Student: The target is a YtkA-like domain-containing protein from Campylobacterota: MKTLAKIFFTLLLGATLVQAAFSKDAKFRTTTVHITADKPLTTGSNTIIVTIKKNGKLITDAKVALKAFMPAMPGMPAMSSKANATNIGSGKYKATVNLAMSGTWQLHIFITPKKGKRSRVKTTLNF

The starting minibinder is: DDDEEQAEFARTQERGFADPNITPEQIRELKELHMREWASFGASPAVAERLWQMVLQGWEAYQQQ

This is the structural model for those sequences.
Amino acid sequence: MKTLAKIFFTLLLGATLVQAAFSKDAKFRTTTVHITADKPLTTGSNTIIVTIKKNGKLITDAKVALKAFMPAMPGMPAMSSKANATNIGSGKYKATVNLAMSGTWQLHIFITPKKGKRSRVKTTLNF
Amino acid sequence: DDDEEQAEFARTQERGFADPNITPEQIRELKELHMREWASFGASPAVAERLWQMVLQGWEAYQQQ
Repeated sequence: MKTLAKIFFTLLLGATLVQAAFSKDAKFRTTTVHITADKPLTTGSNTIIVTIKKNGKLITDAKVALKAFMPAMPGMPAMSSKANATNIGSGKYKATVNLAMSGTWQLHIFITPKKGKRSRVKTTLNF
Repeated sequence: DDDEEQAEFARTQERGFADPNITPEQIRELKELHMREWASFGASPAVAERLWQMVLQGWEAYQQQ
């Protein structure tokens, strides 16, 4: 088998294996966030990666915290989960967020750059 | 502080649900708050409306206890 054909097949298989099982985009002003997970979201602990850009450039030096919140409903108290993300490089921040039940959650992504004011991107998580 | 905004939203909804004398005007005001809150998280009006119907269904069940 020619070397070019081997490379083509390897790249094709590799591309399909690296696709995220969950993916969502959110933005506020010039800040964009790409949220991914290797597994579909589920009840319990969910490991997610947040990739942050501002004005199209990766933000690599922020402190990132997440808050997932489900408002109270009759017969069901409000639920929240907070997590500090670990900076894993290249503008990516990894966190484990507990989602106590399925449904629609409010997600705050708090971004504190090395220099500057804390900001927030808001979105939903649904499963 | 970052929890306080969401805690106040939750308390306002809970106070409304617990009020045995709640008026149609107060229910409309709660819906307006709900729709604005969810829109601020990027939920579409259709999604926020579906979530509101779940709130109303839960409230009706609670009132019938």

All structures and binding changes here are computed predictions, not laboratory measurements.

Does affinity improve with valine in place of Ala10 and asparagine in place of Phe41 in the binder? Ala10 has no steady contact, while Phe41 rests against target Gln106, Leu107, His108, Lys122 and Thr123.

Tutor: No, predicted affinity drops sharply, and no reliable pose emerges. A small polar group probably cannot cover those target strands as the ring does, though valine may contribute.

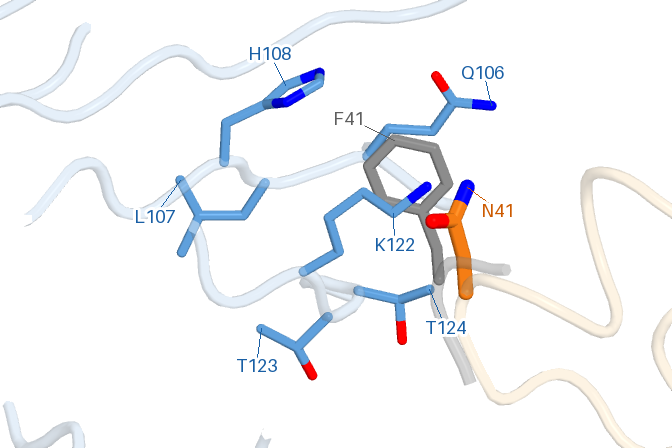
Asparagine (new, orange) in place of Phe41 (old, gray), overlaid on the earlier pose, with target residues including Gln106 and His108 in blue. Here and below, any dashes link polar atoms that lie close in one sampled model; a bond that most other predictions lack is treated as absent in the text.

Student: Is the variant with glutamate in place of Gln6 and leucine in place of Val47 a better binder? Gln6, in helix 1, hydrogen-bonds to target Lys67, Gln106 and His108 and touches Phe69; Val47 makes no lasting contact.

Tutor: Yes, it is predicted to be better and becomes the working design. Glu6 forms a salt bridge with target Lys67, and Leu47 grazes Thr104. Charge pairing may explain the gain, but neither replacement is tested alone.

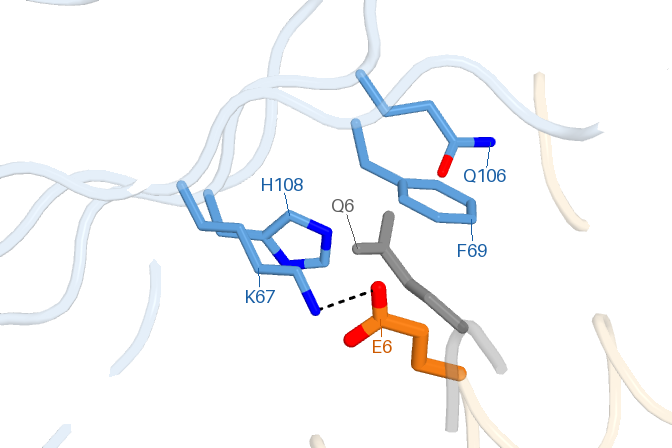
Glutamate in place of Gln6, with target Lys67, Phe69, Gln106 and His108.

Student: Is the effect of serine in place of Glu6 and glutamate in place of Ala10 positive, negative or null? Of the two, only Glu6 holds the target, at Lys67.

Tutor: Positive in the prediction, so both carry forward. Ser6 hydrogen-bonds to target Arg120, while Glu10 takes over the Lys67 bridge and leans on Phe69. Binder Trp59 also gains target Pro74. Relocating the charge seems to preserve the pairing while allowing extra contacts.

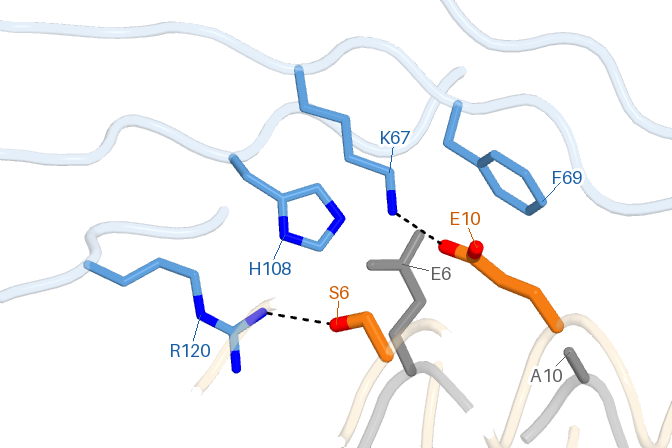
Serine in place of Glu6 and glutamate in place of Ala10, with target Lys67, Phe69 and Arg120.

Student: Suppose we put lysine in place of Glu37 and glutamate in place of Ala43, which only brush target Gln106 and Thr124, respectively. What happens?

Tutor: Binding is expected to weaken greatly, with no dependable pose. Such light contacts do not explain so large a loss.

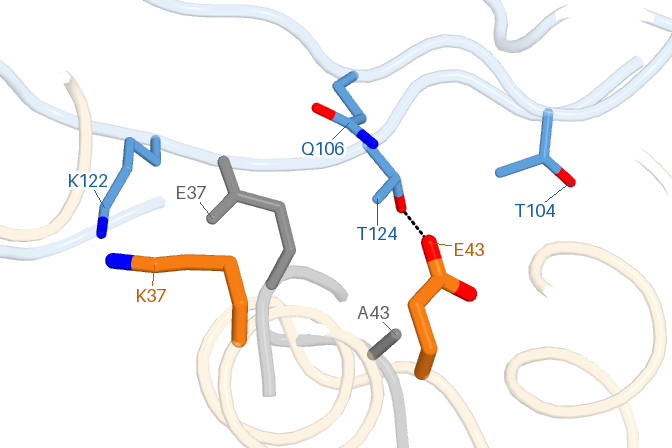
Lysine in place of Glu37 and glutamate in place of Ala43, with target Gln106, Lys122 and Thr124.

Student: Which way does affinity shift with tyrosine in place of Asp3 and valine in place of Phe9? Asp3 currently has no stable partner; Phe9 lies against target Pro71.

Tutor: Downward, the model predicts. Tyr3 reaches target Phe110, but Val9 loses Pro71, perhaps because it is too short. Binder Glu10 also loses its bridge, and Phe17 leaves target Ala72 and Met73.

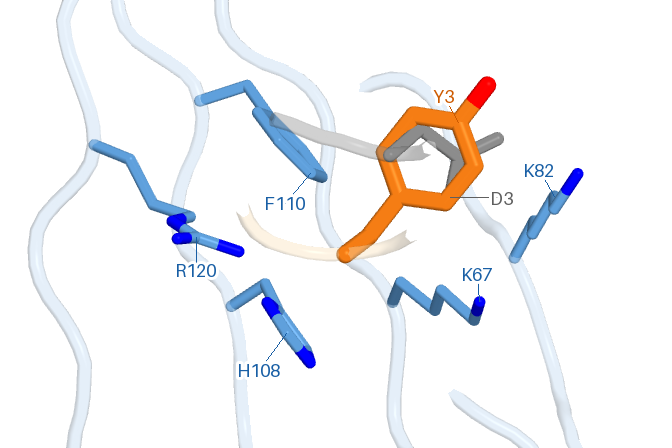
Tyrosine in place of Asp3, with target Lys67, Phe110 and Arg120.

Student: Could glycine in place of Phe41 and phenylalanine in place of Tyr62 cost some grip? Phe41 covers the target strands, and Tyr62 skims target Pro74.

Tutor: Yes, the modelled grip loosens severely, leaving the binder's placement uncertain. Glycine removes the ring and may destabilize helix 2, making it the likelier cause.

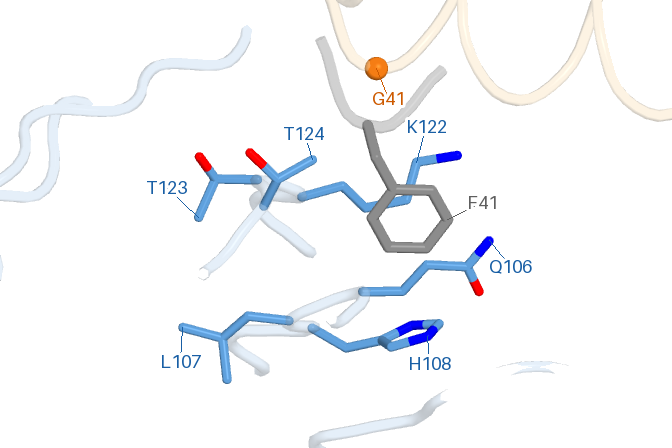
Glycine in place of Phe41, overlaid on the earlier pose, with target Gln106, His108 and Lys122.

Student: Does affinity improve with arginine in place of Glu5 and methionine in place of Phe17? Glu5 has no steady contact here; Phe17 meets the target loop at Ala72, Met73 and Pro74.

Tutor: Yes, predicted affinity improves, and both join the working design. Met17 keeps those loop contacts, Arg5 finds no regular partner, and binder Gln13 settles against target Ala72. Flexible methionine may fit the loop better, although arginine could help indirectly.

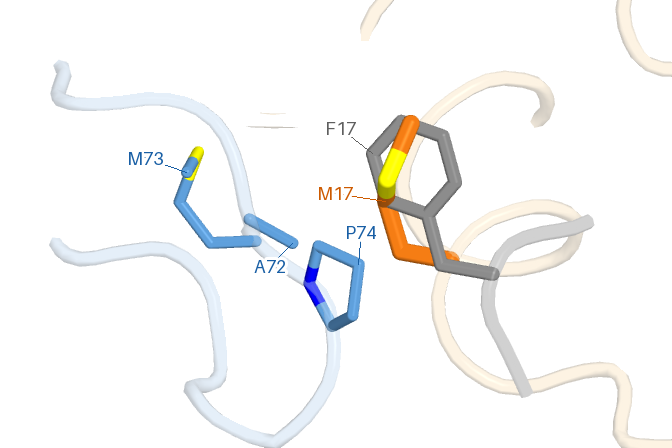
Methionine in place of Phe17, with target Ala72, Met73 and Pro74.

Student: Is the binder better with aspartate in place of Phe41 and threonine in place of Leu51? Both old residues sit on the target strands, Leu51 at Thr104.

Tutor: No, it is predicted to be far poorer, with no trustworthy pose. Burying a charge where the ring sat is probably costly, and threonine offers less hydrophobic surface than leucine.

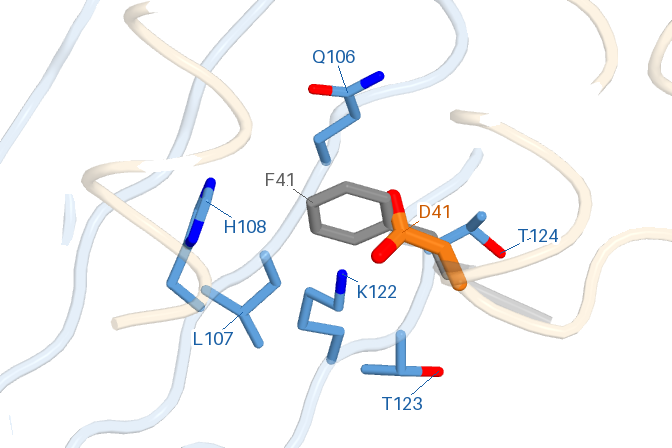
Aspartate in place of Phe41, overlaid on the earlier pose, with target Leu107, His108 and Lys122.

Student: What is the effect of serine in place of Phe41, on the strands, and methionine in place of Gly58, which just reaches target Pro74?

Tutor: Strongly negative in the prediction, without a convincing complex. Serine presumably leaves the ring's site unfilled; methionine's share is unclear.

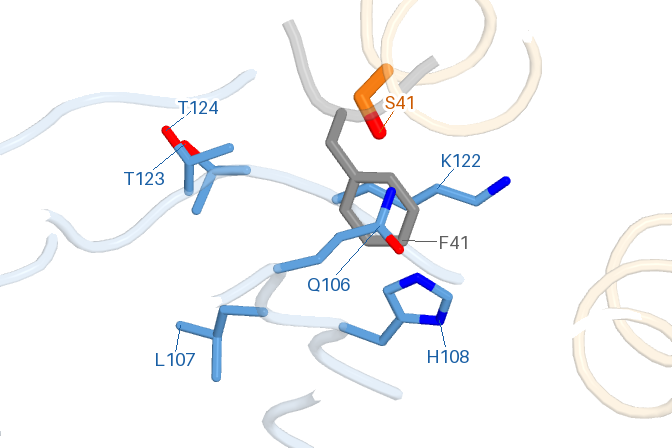
Serine in place of Phe41, with target Gln106, His108 and Thr123.

Student: Suppose we put leucine in place of Asp3 and arginine in place of Glu10. Asp3 now pairs with target Arg118 and Arg120, and Glu10 with Lys67. What happens?

Tutor: Modelled binding weakens greatly, and no pose is reliable. Both acids are gone, and Arg10 may repel target Lys67.

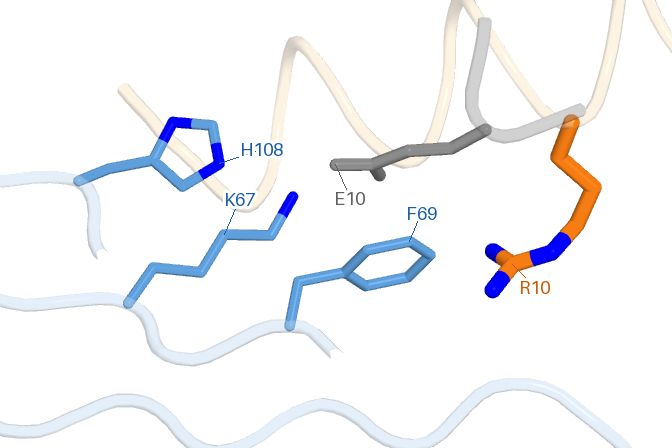
Arginine in place of Glu10, overlaid on the earlier pose, with target Lys67, Phe69 and His108.

Student: Which way does affinity move with asparagine in place of Trp38 and methionine in place of Val55? Trp38, in helix 2, spans target Pro71, Thr104, Trp105, Gln106 and Thr124; Val55 touches Met73 and Pro74.

Tutor: Steeply downward, by prediction. Asn38 merely grazes target Gln106, and Met55 brushes Ala72 and Met73. Binder Glu37 gains a bridge to target Lys122, but Gln13 and Glu14 lose Ala72. Tryptophan's broad ring probably helps seat the binder across strands and loop.

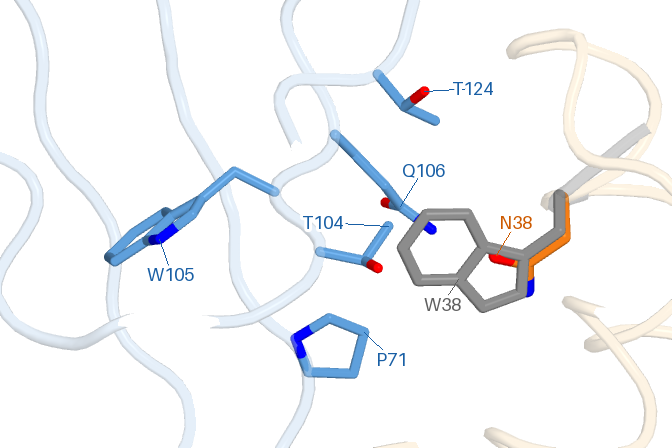
Asparagine in place of Trp38, with target Pro71, Trp105 and Gln106.

Student: Could valine in place of Phe41 and isoleucine in place of Trp59 cost grip? The old rings contact the target strands and target Pro74, respectively.

Tutor: Yes, the computed grip loosens greatly. Val41 retains target Gln106, Lys122 and Thr123 but misses Leu107 and His108, while Ile59 loses Pro74. Other contacts are gained and lost along the loop. Being hydrophobic seems insufficient without the rings' reach.

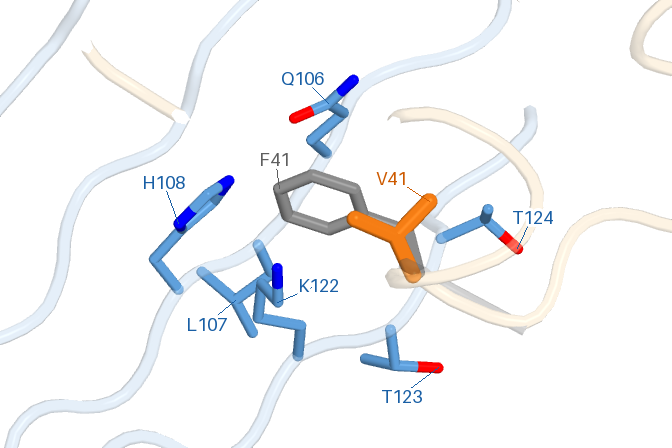
Valine in place of Phe41, with target Gln106, Leu107, His108 and Lys122.

Student: Does affinity improve with aspartate in place of Glu14, which touches target Ala72, and asparagine in place of Trp38, which spans strands and loop?

Tutor: No, predicted affinity falls sharply, with no settled pose. Both Asn38 variants fare badly, which points to the lost tryptophan, though neither isolates it.

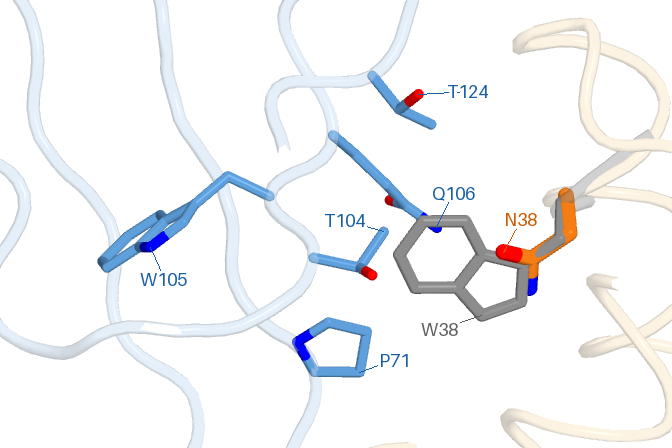
Asparagine in place of Trp38, with target Pro71, Thr104 and Thr124.

Student: Is the binder better with isoleucine in place of Phe41, on the strands, and leucine in place of Val55, against target Met73 and Pro74?

Tutor: No, it is expected to be much poorer and cannot be placed confidently. A branched side chain apparently substitutes badly for the flat ring, although Leu55 may also matter.

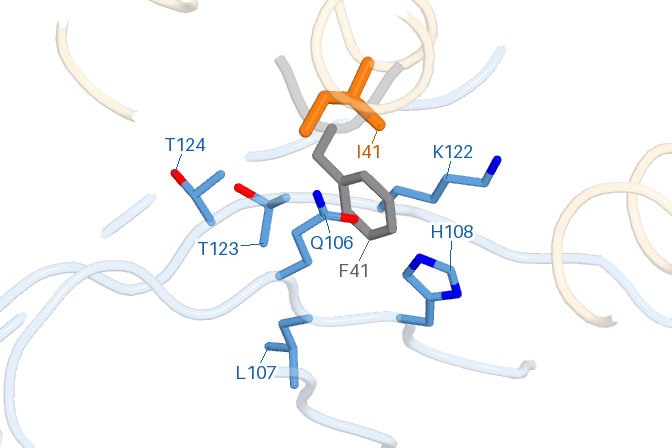
Isoleucine in place of Phe41, with target Gln106, His108 and Lys122.

Student: What is the effect of phenylalanine in place of Glu10 and lysine in place of Gly58? Glu10 engages target Lys67 and Phe69; Gly58 skims Pro74.

Tutor: Strongly negative, as modelled. Phe10 meets target Pro71 instead, and Lys58 lies against Met73 and Pro74. Binder Phe9 and Gln13 lose Pro71, while Arg5 approaches the like-charged target Lys122. Losing the salt bridge may let helix 1 shift.

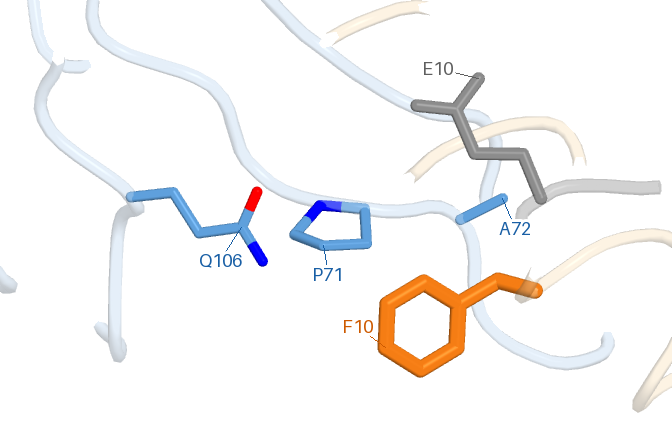
Phenylalanine in place of Glu10, with the old binder overlaid on the new pose beside target Pro71, Ala72 and Gln106.

Student: Suppose we put tyrosine in place of Asp3 and isoleucine in place of Met17. Asp3 pairs with target Arg118 and Arg120; Met17 covers Ala72 through Pro74. What happens?

Tutor: Binding is predicted to weaken. Tyr3 trades the bridges for target Phe110, and Ile17 keeps only Ala72. Binder Gln13 also loses its hydrogen bond to that alanine's backbone. Lost charge pairing and shorter reach could both contribute.

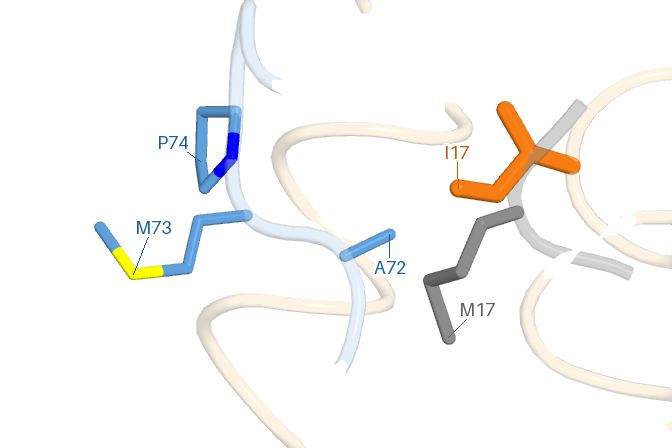
Isoleucine in place of Met17, with target Ala72, Met73 and Pro74.

Student: Which way does affinity shift with tryptophan in place of Glu10, the partner of target Lys67, and arginine in place of Leu47, which grazes target Thr104?

Tutor: Far downward in the prediction, with no credible pose. Tryptophan cannot supply the salt bridge, a plausible cause, though arginine's part is unresolved.

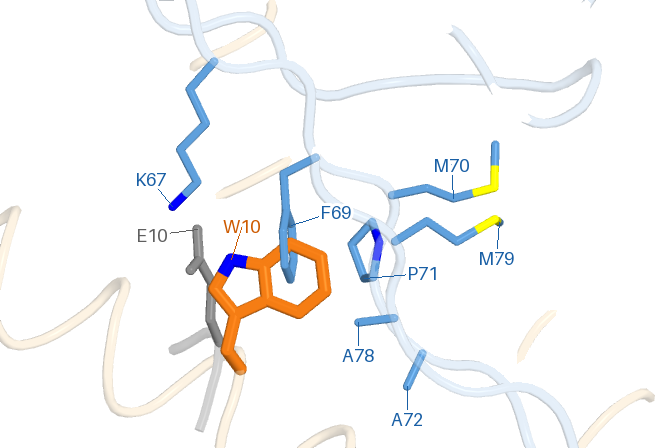
Tryptophan in place of Glu10, overlaid on the earlier pose, with target Lys67, Phe69 and Pro71.

Student: Which design ranks highest overall?

Tutor: The working design carrying Arg5, Ser6, Glu10, Met17 and Leu47, which has a confidently modelled interface and is predicted to bind far better than the start: DDDERSAEFERTQERGMADPNITPEQIRELKELHMREWASFGASPALAERLWQMVLQGWEAYQQQ

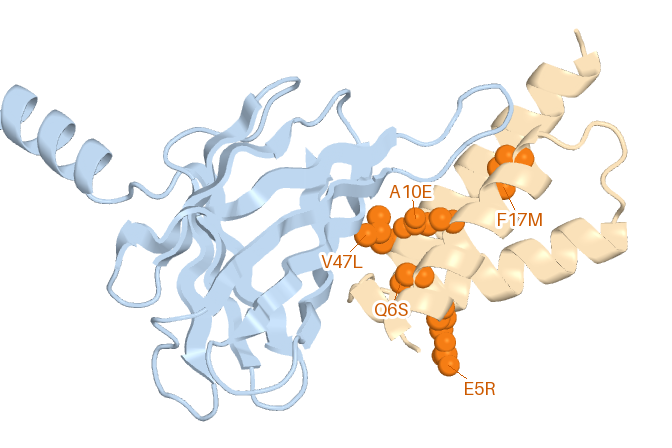
The final complex, with the target pale blue, the binder pale orange and side chains that differ from the start as orange spheres.

Student: What does this target want from a binder?

Tutor: The predictions favor large aromatic side chains, Trp38 and Phe41, against the target strands, supported by Leu51 and by Ser40's hydrogen bond to target Lys122. They favor acids on helix 1: Glu10 facing target Lys67, Asp2 facing Arg120 and Lys122, and Asp3 facing Arg118 and Arg120. Along the target loop from Pro71 to Pro74, they favor hydrophobic cover from binder Phe9, Met17, Val55 and Trp59, with Gln13 hydrogen-bonding to the loop's backbone.

Because replacements come in pairs, individual roles remain inferences. Still, the predictions argue against shrinking the rings at binder positions 38 and 41, thinning the cover on the loop, or exchanging the acids at 3 and 10 for bulky hydrophobic or, at 10, positive side chains.